User: How can an antibody grip a site that mixes exposed aromatic rings, charged side chains and open backbone? The target is a DUF5619 domain-containing protein from Fodinibius.

Target: MDSTVQQQKNFAIEFARKLASQDYGTAYTMTATGYKHSTSLEDMQNKFEVIVTDDWNIGQIVAGEYMASWPNKQPEDLGWVYVAISGDLYSEAITVTICNENDQLKIREVEFGRP

Starting Fv: VH: QVQLVQSGAEVKKPGSSVKVSCKASGGSYSSYTISWVRQAPGQGLEWMGWIYIKYGPTNYAQKFQGRVIITADESSNTAYMELNSLKSEDTAVYYCAKIPRRDELPDGRNVIFALAIWGQGTMVTVSS VL: DIVLTQTPLSLPVSLGDQASISCRSSQSLDDPDEVSELHWYLQKPGQSPKLLIYKISKRASGVPDRFSGSGSGTDFTLKISRVEAEDLGVYFCSQSVNGIRFTFGAGTKLELK

Computed backbone of the complex, before any changes:
């Protein structure tokens, strides 16, 4: 059954790639309605830019961990992905909660920065 | 600056269990990982596993699988490591440790994947 | 699991000597599917380990210039150009994977002859 786990990992990596390439518009389209209600595009951009610096142009982006179950999982949630993001000077991470919204993968929640 | 403060030393009999606590202070939020690392007297460091405090445990080192339980209480910023079926070779100092967040080390060196913040250690002695 | 092999396990020195400690990893740090980082720690008697070198060659805050790290792939080296008394202790190499899994070498005890 896990084209869906791999699809979720790939979706998380793609989200991180859009952030890393400063394509915040596309990254924001990948977020769920609930995320958009609490976080504007500019808020999301600012949160990411707090954890990255000018050397961000060279990066390794990998899905380092996946969880199918956790405390506070919502009915629409599918998985949780830890995405490691690394450049020459920095090693960072985001964690994303992926949900099903209208038969599409969406980002419901993001935590910016190494946990 | 964040500090990790561990519970005090313990003396245990073989076959029993020990539960060591690790409380983070100086940070205002509980969304970080804690690793547990032990060191037997005169020996090296062994990574035991970690917990992401907000989400619960995800992985243990293979050597400890089935005997270690790592838990957390997010509201108190406290992680716990419980080791069951203790043997004399489990006599060790048990450390909690974490990677730094951006503002937890001087001069921006805090954007690294290294265990840079360590608790003081908890000596666990297993003897008959 | 990753295995880190340190050599030597004991390194007797005189003050002022150059010291060199080797760490070999069972897996290359160049795997594109992981963010692997190699670090060095110093543990002095009665203390917790302290980060000394991170990302192979970068000195942690307050670490003097006499410490240098190098290496790539599976082979890594820590050098001390002139050993001082405060450098004595046990040196560990460590490999992190994605900042969430860690492995340590067995340690190298730097001690006076």
């Amino acid at each position: 059954m896990d084209s869906t786990v791999q699809q979720q990992k790939n979706f998380a990596i793609e989200f991180a790639r859009k952030l890393a390439s400063q394509d915040y518009g596309t990254a924001y389209t990948m977020t769920a309605t609930g995320y958009k209600h609490s976080t504007s595009l500019e808020d999301m951009q600012n949160k990411f830019e707090v954890i990255v610096t000018d050397d961000w142009n060279i990066g390794q982006i990998v899905a380092g961990e996946y969880m199918a179950s956790w405390p506070n999982k919502q009915p629409e949630d599918l998985g949780w992905v830890y995405v490691a993001i690394s450049g020459d000077l920095y090693s960072e991470a985001i964690t994303v909660t992926i949900c099903n919204e209208n038969d599409q993968l969406k980002i419901r929640e993001v935590e910016f920065g190494r946990p | 600056q964040v500090q990790l403060v561990q519970s005090g030393a313990e003396v245990k009999k073989p076959g029993s269990s020990v539960k060591v606590s690790c409380k983070a202070s100086g940070g205002s939020y509980s969304s970080y990982t804690i690793s547990w690392v032990r060191q037997a007297p005169g020996q090296g460091l062994e990574w035991m596993g970690w917990i992401y405090i907000k989400y619960g445990p995800t992985n243990y080192a293979q050597k400890f699988q089935g005997r270690v339980i790592i838990t957390a209480d997010e509201s108190s910023n406290t992680a716990y490591m419980e080791l069951n079926s203790l043997k004399s070779e489990d006599t060790a100092v048990y450390y909690c440790a974490k990677i730094p967040r951006r503002d937890e080390l001087p001069d921006g060196r805090n954007v690294i994947f290294a265990l840079a913040i360590w608790g003081q250690g908890t000596m666990v002695t297993v003897s008959s | 699991d990753i295995v880190l092999t340190q050599t030597p396990l004991s390194l007797p020195v005189s003050l002022g000597d150059q010291a060199s400690i080797s760490c070999r990893s069972s897996q290359s740090l160049d795997d594109p599917d992981e963010v692997s980082e190699l670090h060095w720690y110093l543990q002095k008697p009665g203390q917790s380990p302290k980060l000394l070198i991170y990302k192979i060659s970068k000195r942690a805050s307050g670490v003097p210039d006499r410490f240098s790290g190098s290496g790539s792939g599976t082979d890594f080296t820590l050098k001390i150009s002139r050993v001082e008394a405060e450098d004595l202790g046990v040196y560990f190499c460590s490999q992190s994977v994605n900042g969430i899994r860690f492995t340590f070498g067995a340690g190298t005890k730097l001690e006076l002859k």

Model: It must cover nonpolar surface while finding partners for the polar groups it buries. All structures and binding outcomes here are computed, and none is measured. Antibody residues carry H: or L: for heavy or light chain, target residues have no prefix, and numbering is sequential along each chain.

User: What does H:Thr58Arg/H:Asn110Asp/H:Phe113Leu do?

Model: It ranks far lower than the start, which remains the incumbent, or best design so far. H:Phe113 rests against Ala84, Ser91, Glu92 and Arg114, whereas leucine keeps only Ser91 and Arg114. The other two positions merely graze the target, so losing the ring is the likeliest cause.

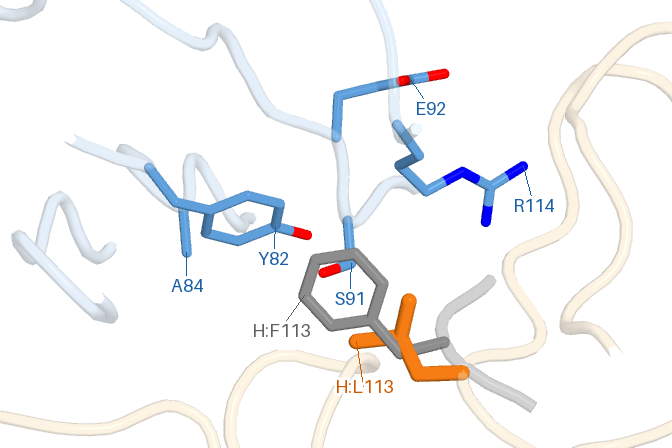
H:Phe113Leu near Ala84, Ser91, Glu92 and Arg114, with the old side chain gray, the new orange and the target blue. In every panel, a dashed line is a polar contact in that particular model; a bond that most other predictions lack is treated as absent in the text.

User: And H:Arg102His/L:Pro32Ser/L:Val35Thr?

Model: This also ranks far lower. Histidine loses the arginine's salt bridge to Glu92 and hydrogen bond to the Ile51 backbone. The light chain gives up two backbone bonds to Gln60, and polar L:Thr35 only brushes the Gln60, Ala84 and Ser86 patch that valine covers.

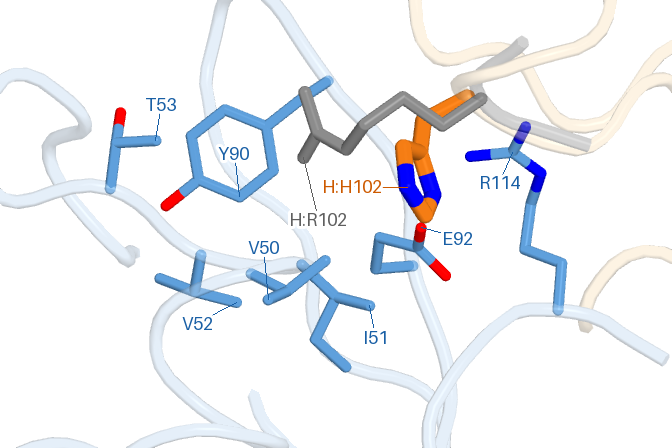
H:Arg102His beside Ile51, Glu92 and Arg114.

User: How does H:Pro100Glu/H:Arg102Val/H:Ile112Asn fare?

Model: It ranks lower. None of the new CDR-H3 residues holds a steady contact, so the backbone bond from position 100 to Arg114 disappears, along with the arginine's links to Ile51 and Glu92.

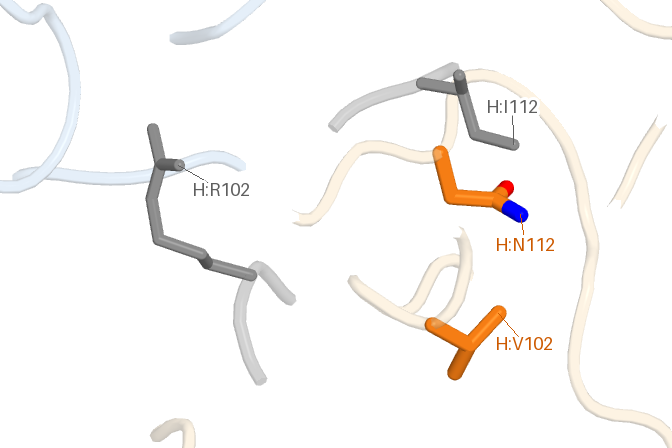
H:Arg102Val/H:Ile112Asn, with the old binder overlaid on the new pose and no target residue near enough to draw.

User: What about H:Lys54Leu/H:Tyr55His/L:Glu37Gln?

Model: The design ranks far lower and cannot be placed reliably on the target, so its contacts are unknown. In the incumbent, H:Lys54 pairs with Glu111 and L:Glu37 hydrogen-bonds to Ser91. Leucine cannot form that salt bridge, which may contribute.

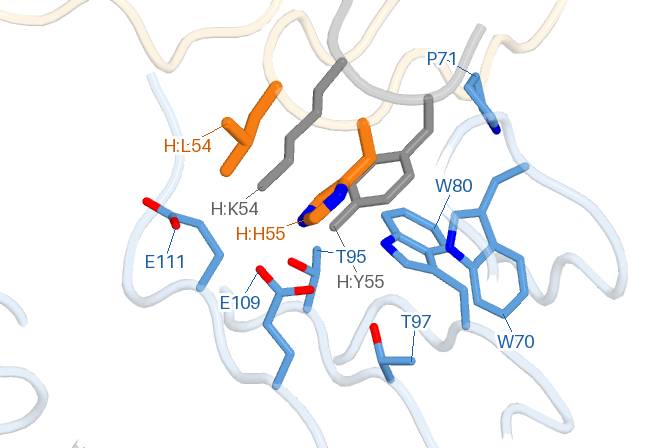
H:Lys54Leu/H:Tyr55His with Trp80, Glu109 and Glu111.

User: What comes of H:Arg101Gly/H:Ile112Gly/L:Glu34Val?

Model: It ranks higher and becomes the incumbent. Both old heavy-chain residues hardly meet the target. Now the H:Gly112 backbone bonds to Arg114, and H:Asn110 bonds to Glu92 and Arg114, although H:Val111 loses its hold. L:Val34 keeps the backbone bond to Gln60. The glycines may let CDR-H3 settle differently, but no replacement is tested alone.

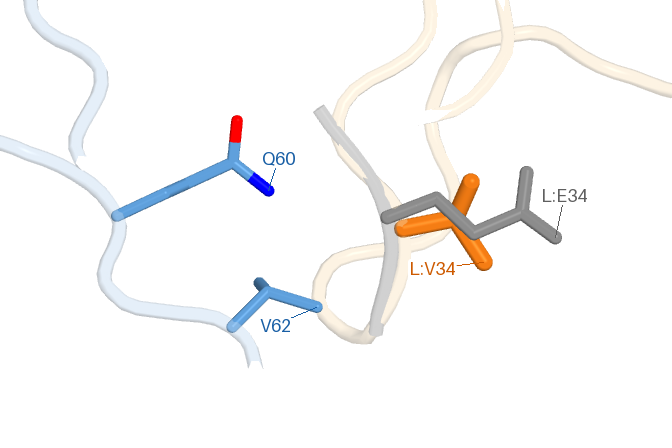
L:Glu34Val beside Gln60 and Val62.

User: From there, H:Tyr29Asp/H:Asn110Gly/L:Gly99Ser?

Model: That trial ranks lower. Glycine forfeits the asparagine's packing against Tyr90 and its hydrogen bonds to Ser91, Glu92 and Arg114. New contacts, including L:Ser99 against Tyr82, apparently fail to compensate. Heavy position 29 has no stable contact either way.

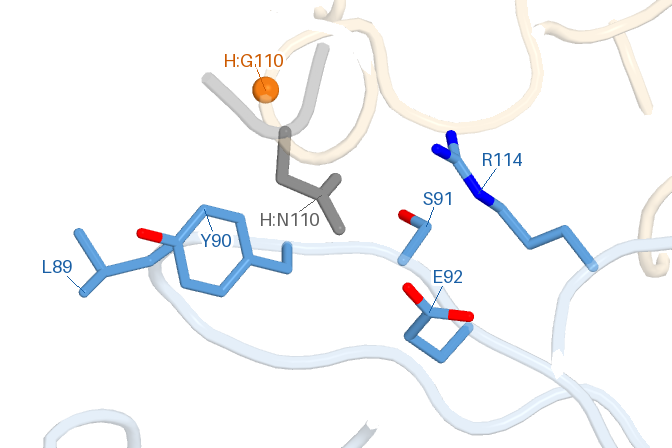
H:Asn110Gly near Tyr90, Ser91, Glu92 and Arg114.

User: And H:Thr58Arg/H:Gly112Thr/L:Val35Ile?

Model: It ranks lower too. L:Ile35 reaches further, to Ala84 and Ile85, H:Thr112 retains the backbone bond to Arg114, and H:Arg58 only skims Met67. Losses elsewhere, including the bond from H:Asn110 to Arg114, may matter, but the contacts give no clear explanation.

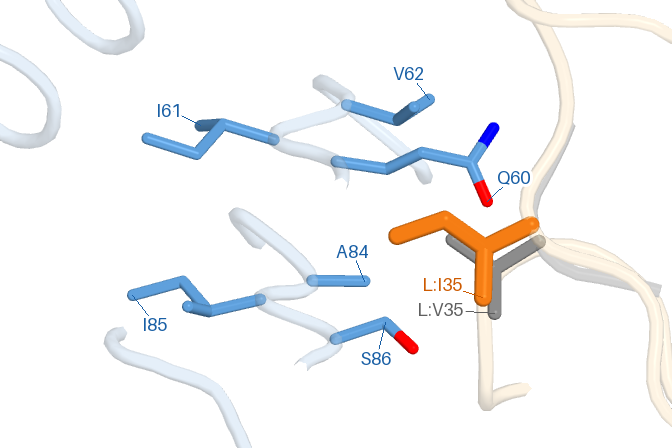
L:Val35Ile among Gln60, Val62, Ala84, Ile85 and Ser86.

User: How about H:Pro57Leu/H:Gly112His/L:Asn98Tyr?

Model: It ranks about level, so the incumbent stays. Leucine adds Trp70 to its packing and tyrosine adds Val62, while histidine trades the Arg114 bond for contacts with Leu89, Tyr90 and Ser91. Hydrogen bonds to Glu111 and Glu92 vanish elsewhere, perhaps cancelling the gains.

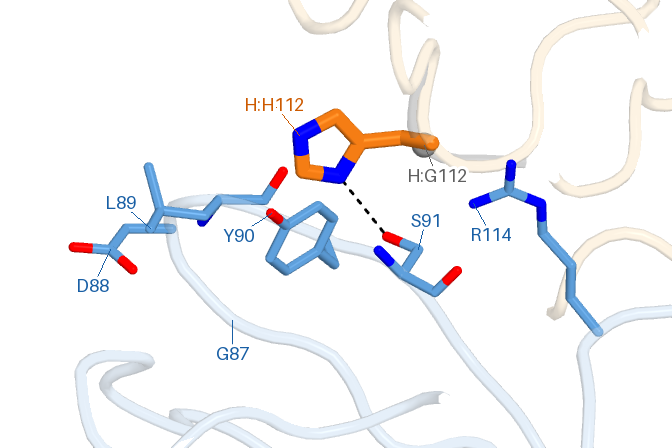
H:Gly112His near Leu89, Tyr90, Ser91 and Arg114.

User: What happens with H:Tyr55Ile/H:Gly56Thr/L:Ile100Val?

Model: The ranking is essentially unchanged, and nothing carries forward. H:Ile55 exchanges a hydrogen bond to Glu111 for packing against Trp80, and H:Thr56 scarcely reaches Pro71. L:Val100 lets go of Glu65 and Pro115 but keeps Tyr82, suggesting that a smaller aliphatic group is tolerated there.

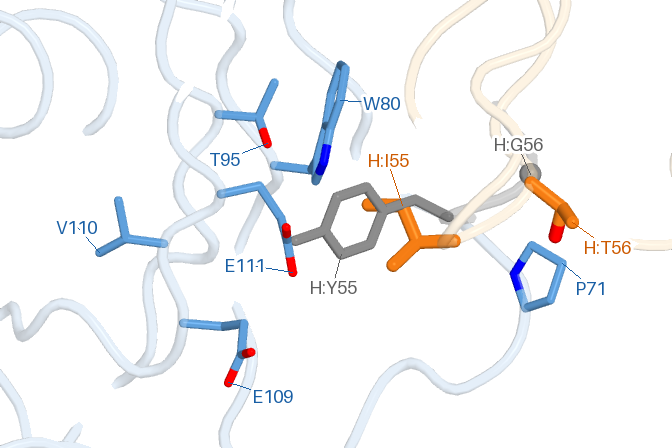
H:Tyr55Ile/H:Gly56Thr near Pro71, Trp80 and Glu111.

User: And H:Tyr29Ser/H:Pro100Lys/H:Arg102Asn?

Model: This ranks higher and takes over as incumbent. H:Arg102 by now bonds only to the Val50 backbone. Asparagine instead bonds to Glu92, lies against Gly113 and Arg114, and engages the Arg114 backbone through both its side chain and its own backbone. A short amide, able to donate and accept hydrogen bonds, plausibly suits this spot, though its effect is not isolated. H:Lys100 preserves the backbone bond to Arg114, and H:Ser29 makes no lasting contact.

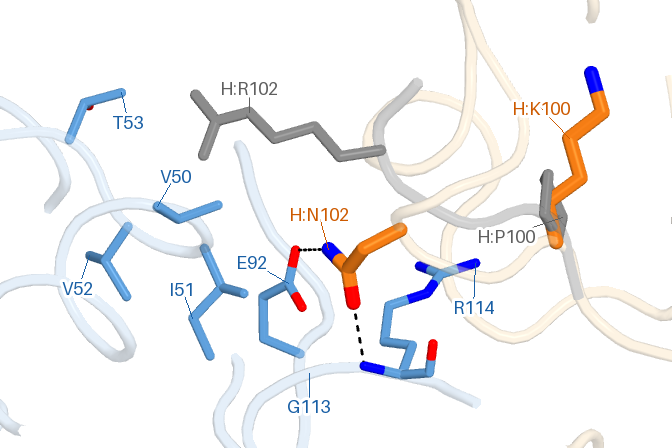
H:Pro100Lys/H:Arg102Asn near Val50, Glu92, Gly113 and Arg114.

User: On that background, H:Tyr52Ser/H:Lys100Leu/L:Asn98Ser?

Model: The result ranks lower. H:Tyr52 spans Trp80, Tyr82, Thr95 and Pro115, and serine holds none of them. Since H:Leu100 keeps the Arg114 bond and L:Ser98 picks up Tyr82, the missing ring is the main suspect.

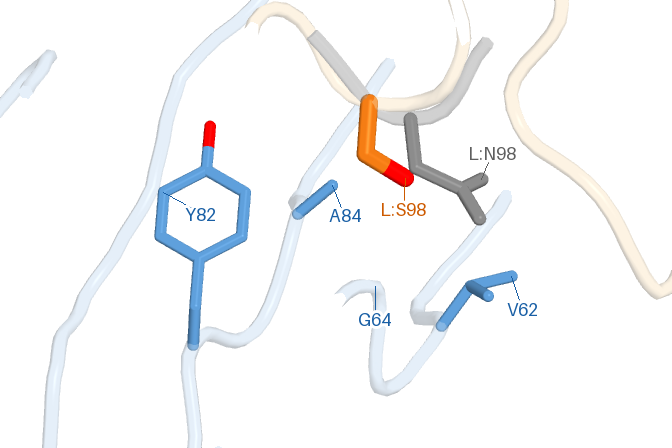
L:Asn98Ser beside Gly64 and Tyr82.

User: What of H:Phe113Met/L:Pro32Tyr/L:Ile100Arg?

Model: It ranks far lower, with no trustworthy binding geometry. The replacements remove the ring beside Arg114, alter a residue whose backbone bonds to Gln60, and put a charge where isoleucine meets Gly64, Glu65 and Tyr82. Any of these could be responsible.

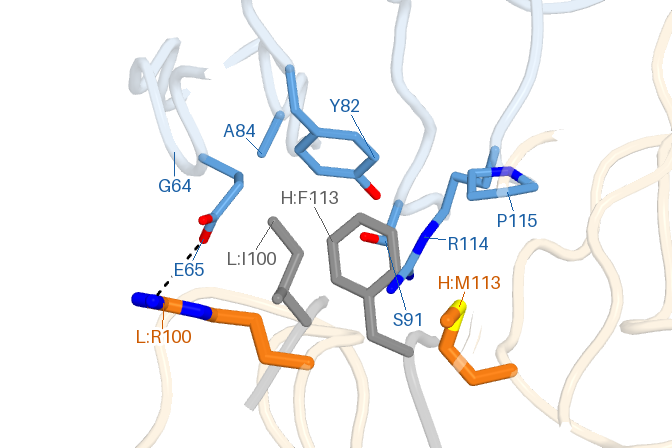
H:Phe113Met/L:Ile100Arg with Glu65, Tyr82, Ala84 and Arg114.

User: How does H:Tyr52Leu/H:Asn102Lys/L:Ile100Tyr compare?

Model: It ranks lower than the incumbent. H:Leu52 keeps Trp80 and Pro115 but misses Tyr82 and Thr95, while H:Lys102 abandons the asparagine's network to lean on Val50. L:Tyr100 adds a bond to the Glu65 backbone, seemingly too little in return.

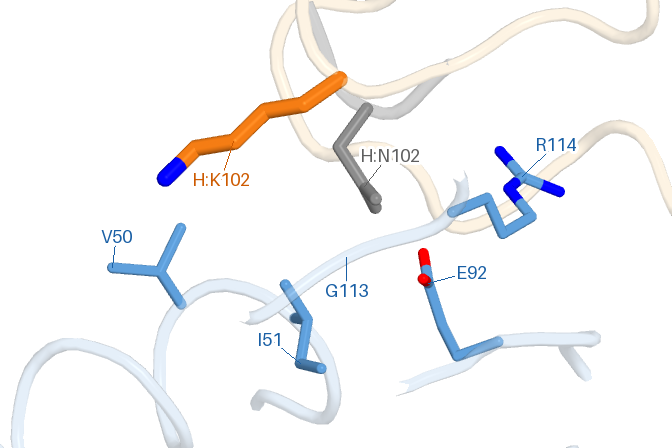
H:Asn102Lys near Val50, Glu92 and Arg114.

User: And H:Tyr52Ser/H:Phe113Gly/L:Asn98Asp?

Model: This one ranks far lower. Two aromatic rings and their packing go at once, and H:Asn102 loses part of its hold on Gly113 and Arg114. That probably outweighs the new hydrogen bonds from L:Asp98 to Glu65 and Tyr82.

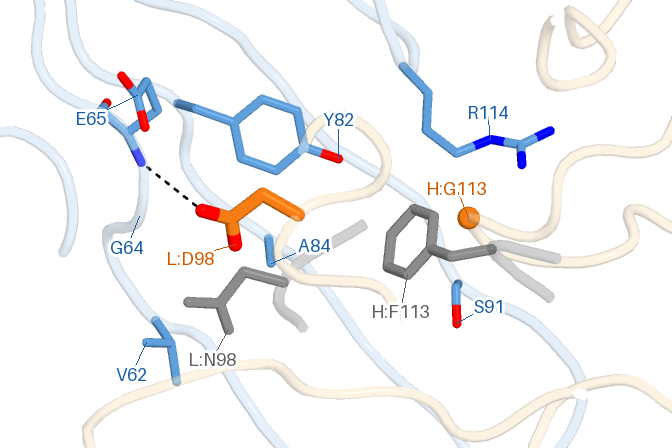
H:Phe113Gly/L:Asn98Asp near Glu65, Tyr82, Ser91 and Arg114.

User: What does L:Val34Trp/L:Asn98Met/L:Ile100Tyr give?

Model: A design that ranks far lower. Local contacts do not explain it: tryptophan keeps the Gln60 bond, methionine moves from Gly64 to Val62, Tyr82 and Ala84, and tyrosine adds a bond to Glu65. The extra bulk may shift the heavy chain, where H:Tyr55 leaves Trp80 and H:Asn102 loses one Arg114 bond.

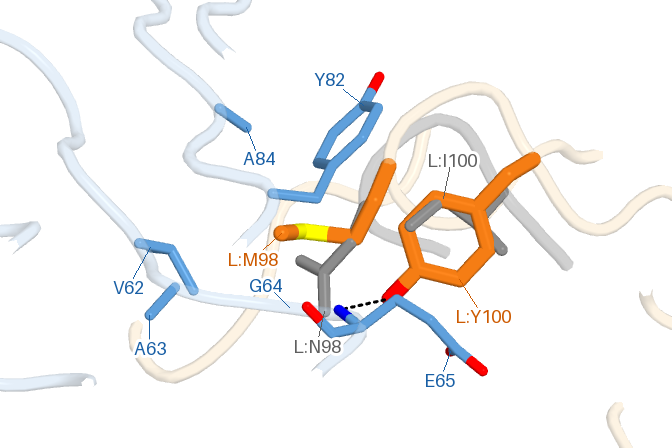
L:Asn98Met/L:Ile100Tyr near Val62, Glu65, Tyr82 and Ala84.

User: Which design is best overall?

Model: The one combining H:Arg101Gly/H:Ile112Gly/L:Glu34Val with H:Tyr29Ser/H:Pro100Lys/H:Arg102Asn. It ranks far higher than the start, and its interface is confidently predicted.

Final Fv: VH: QVQLVQSGAEVKKPGSSVKVSCKASGGSSSSYTISWVRQAPGQGLEWMGWIYIKYGPTNYAQKFQGRVIITADESSNTAYMELNSLKSEDTAVYYCAKIKGNDELPDGRNVGFALAIWGQGTMVTVSS VL: DIVLTQTPLSLPVSLGDQASISCRSSQSLDDPDVVSELHWYLQKPGQSPKLLIYKISKRASGVPDRFSGSGSGTDFTLKISRVEAEDLGVYFCSQSVNGIRFTFGAGTKLELK

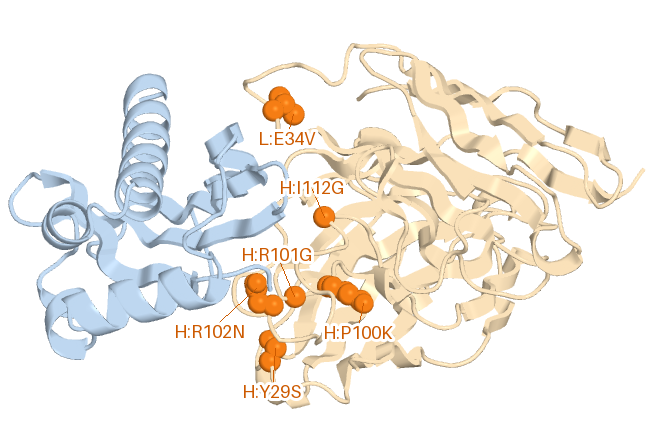
The final complex, with the target pale blue, the binder pale orange and side chains changed from the start as orange spheres.

User: So what does this target want from a binder?

Model: The predictions favor two aromatic anchors: H:Tyr52 across Trp80, Tyr82, Thr95 and Pro115, and H:Phe113 against Ala84, Ser91, Glu92 and Arg114. They also favor a CDR-H3 that offers backbone to Arg114 at positions 100, 102, 108 and 112, with the short amide of H:Asn102 reaching Glu92.

Around that core, positive H:Lys54 meets Glu109 and Glu111, and H:Arg109 meets Glu92. Compact aliphatic L:Val35 and L:Ile100 cover the target's strands, CDR-L1 backbone bonds to Gln60, and L:Glu37 bonds to Ser91.

The predictions argue against shrinking either anchor, stripping out these polar partners, or adding several bulky light-chain residues together, since extra contacts alone do not reliably raise the rank. Because every trial changes three residues, each single-position preference remains an inference.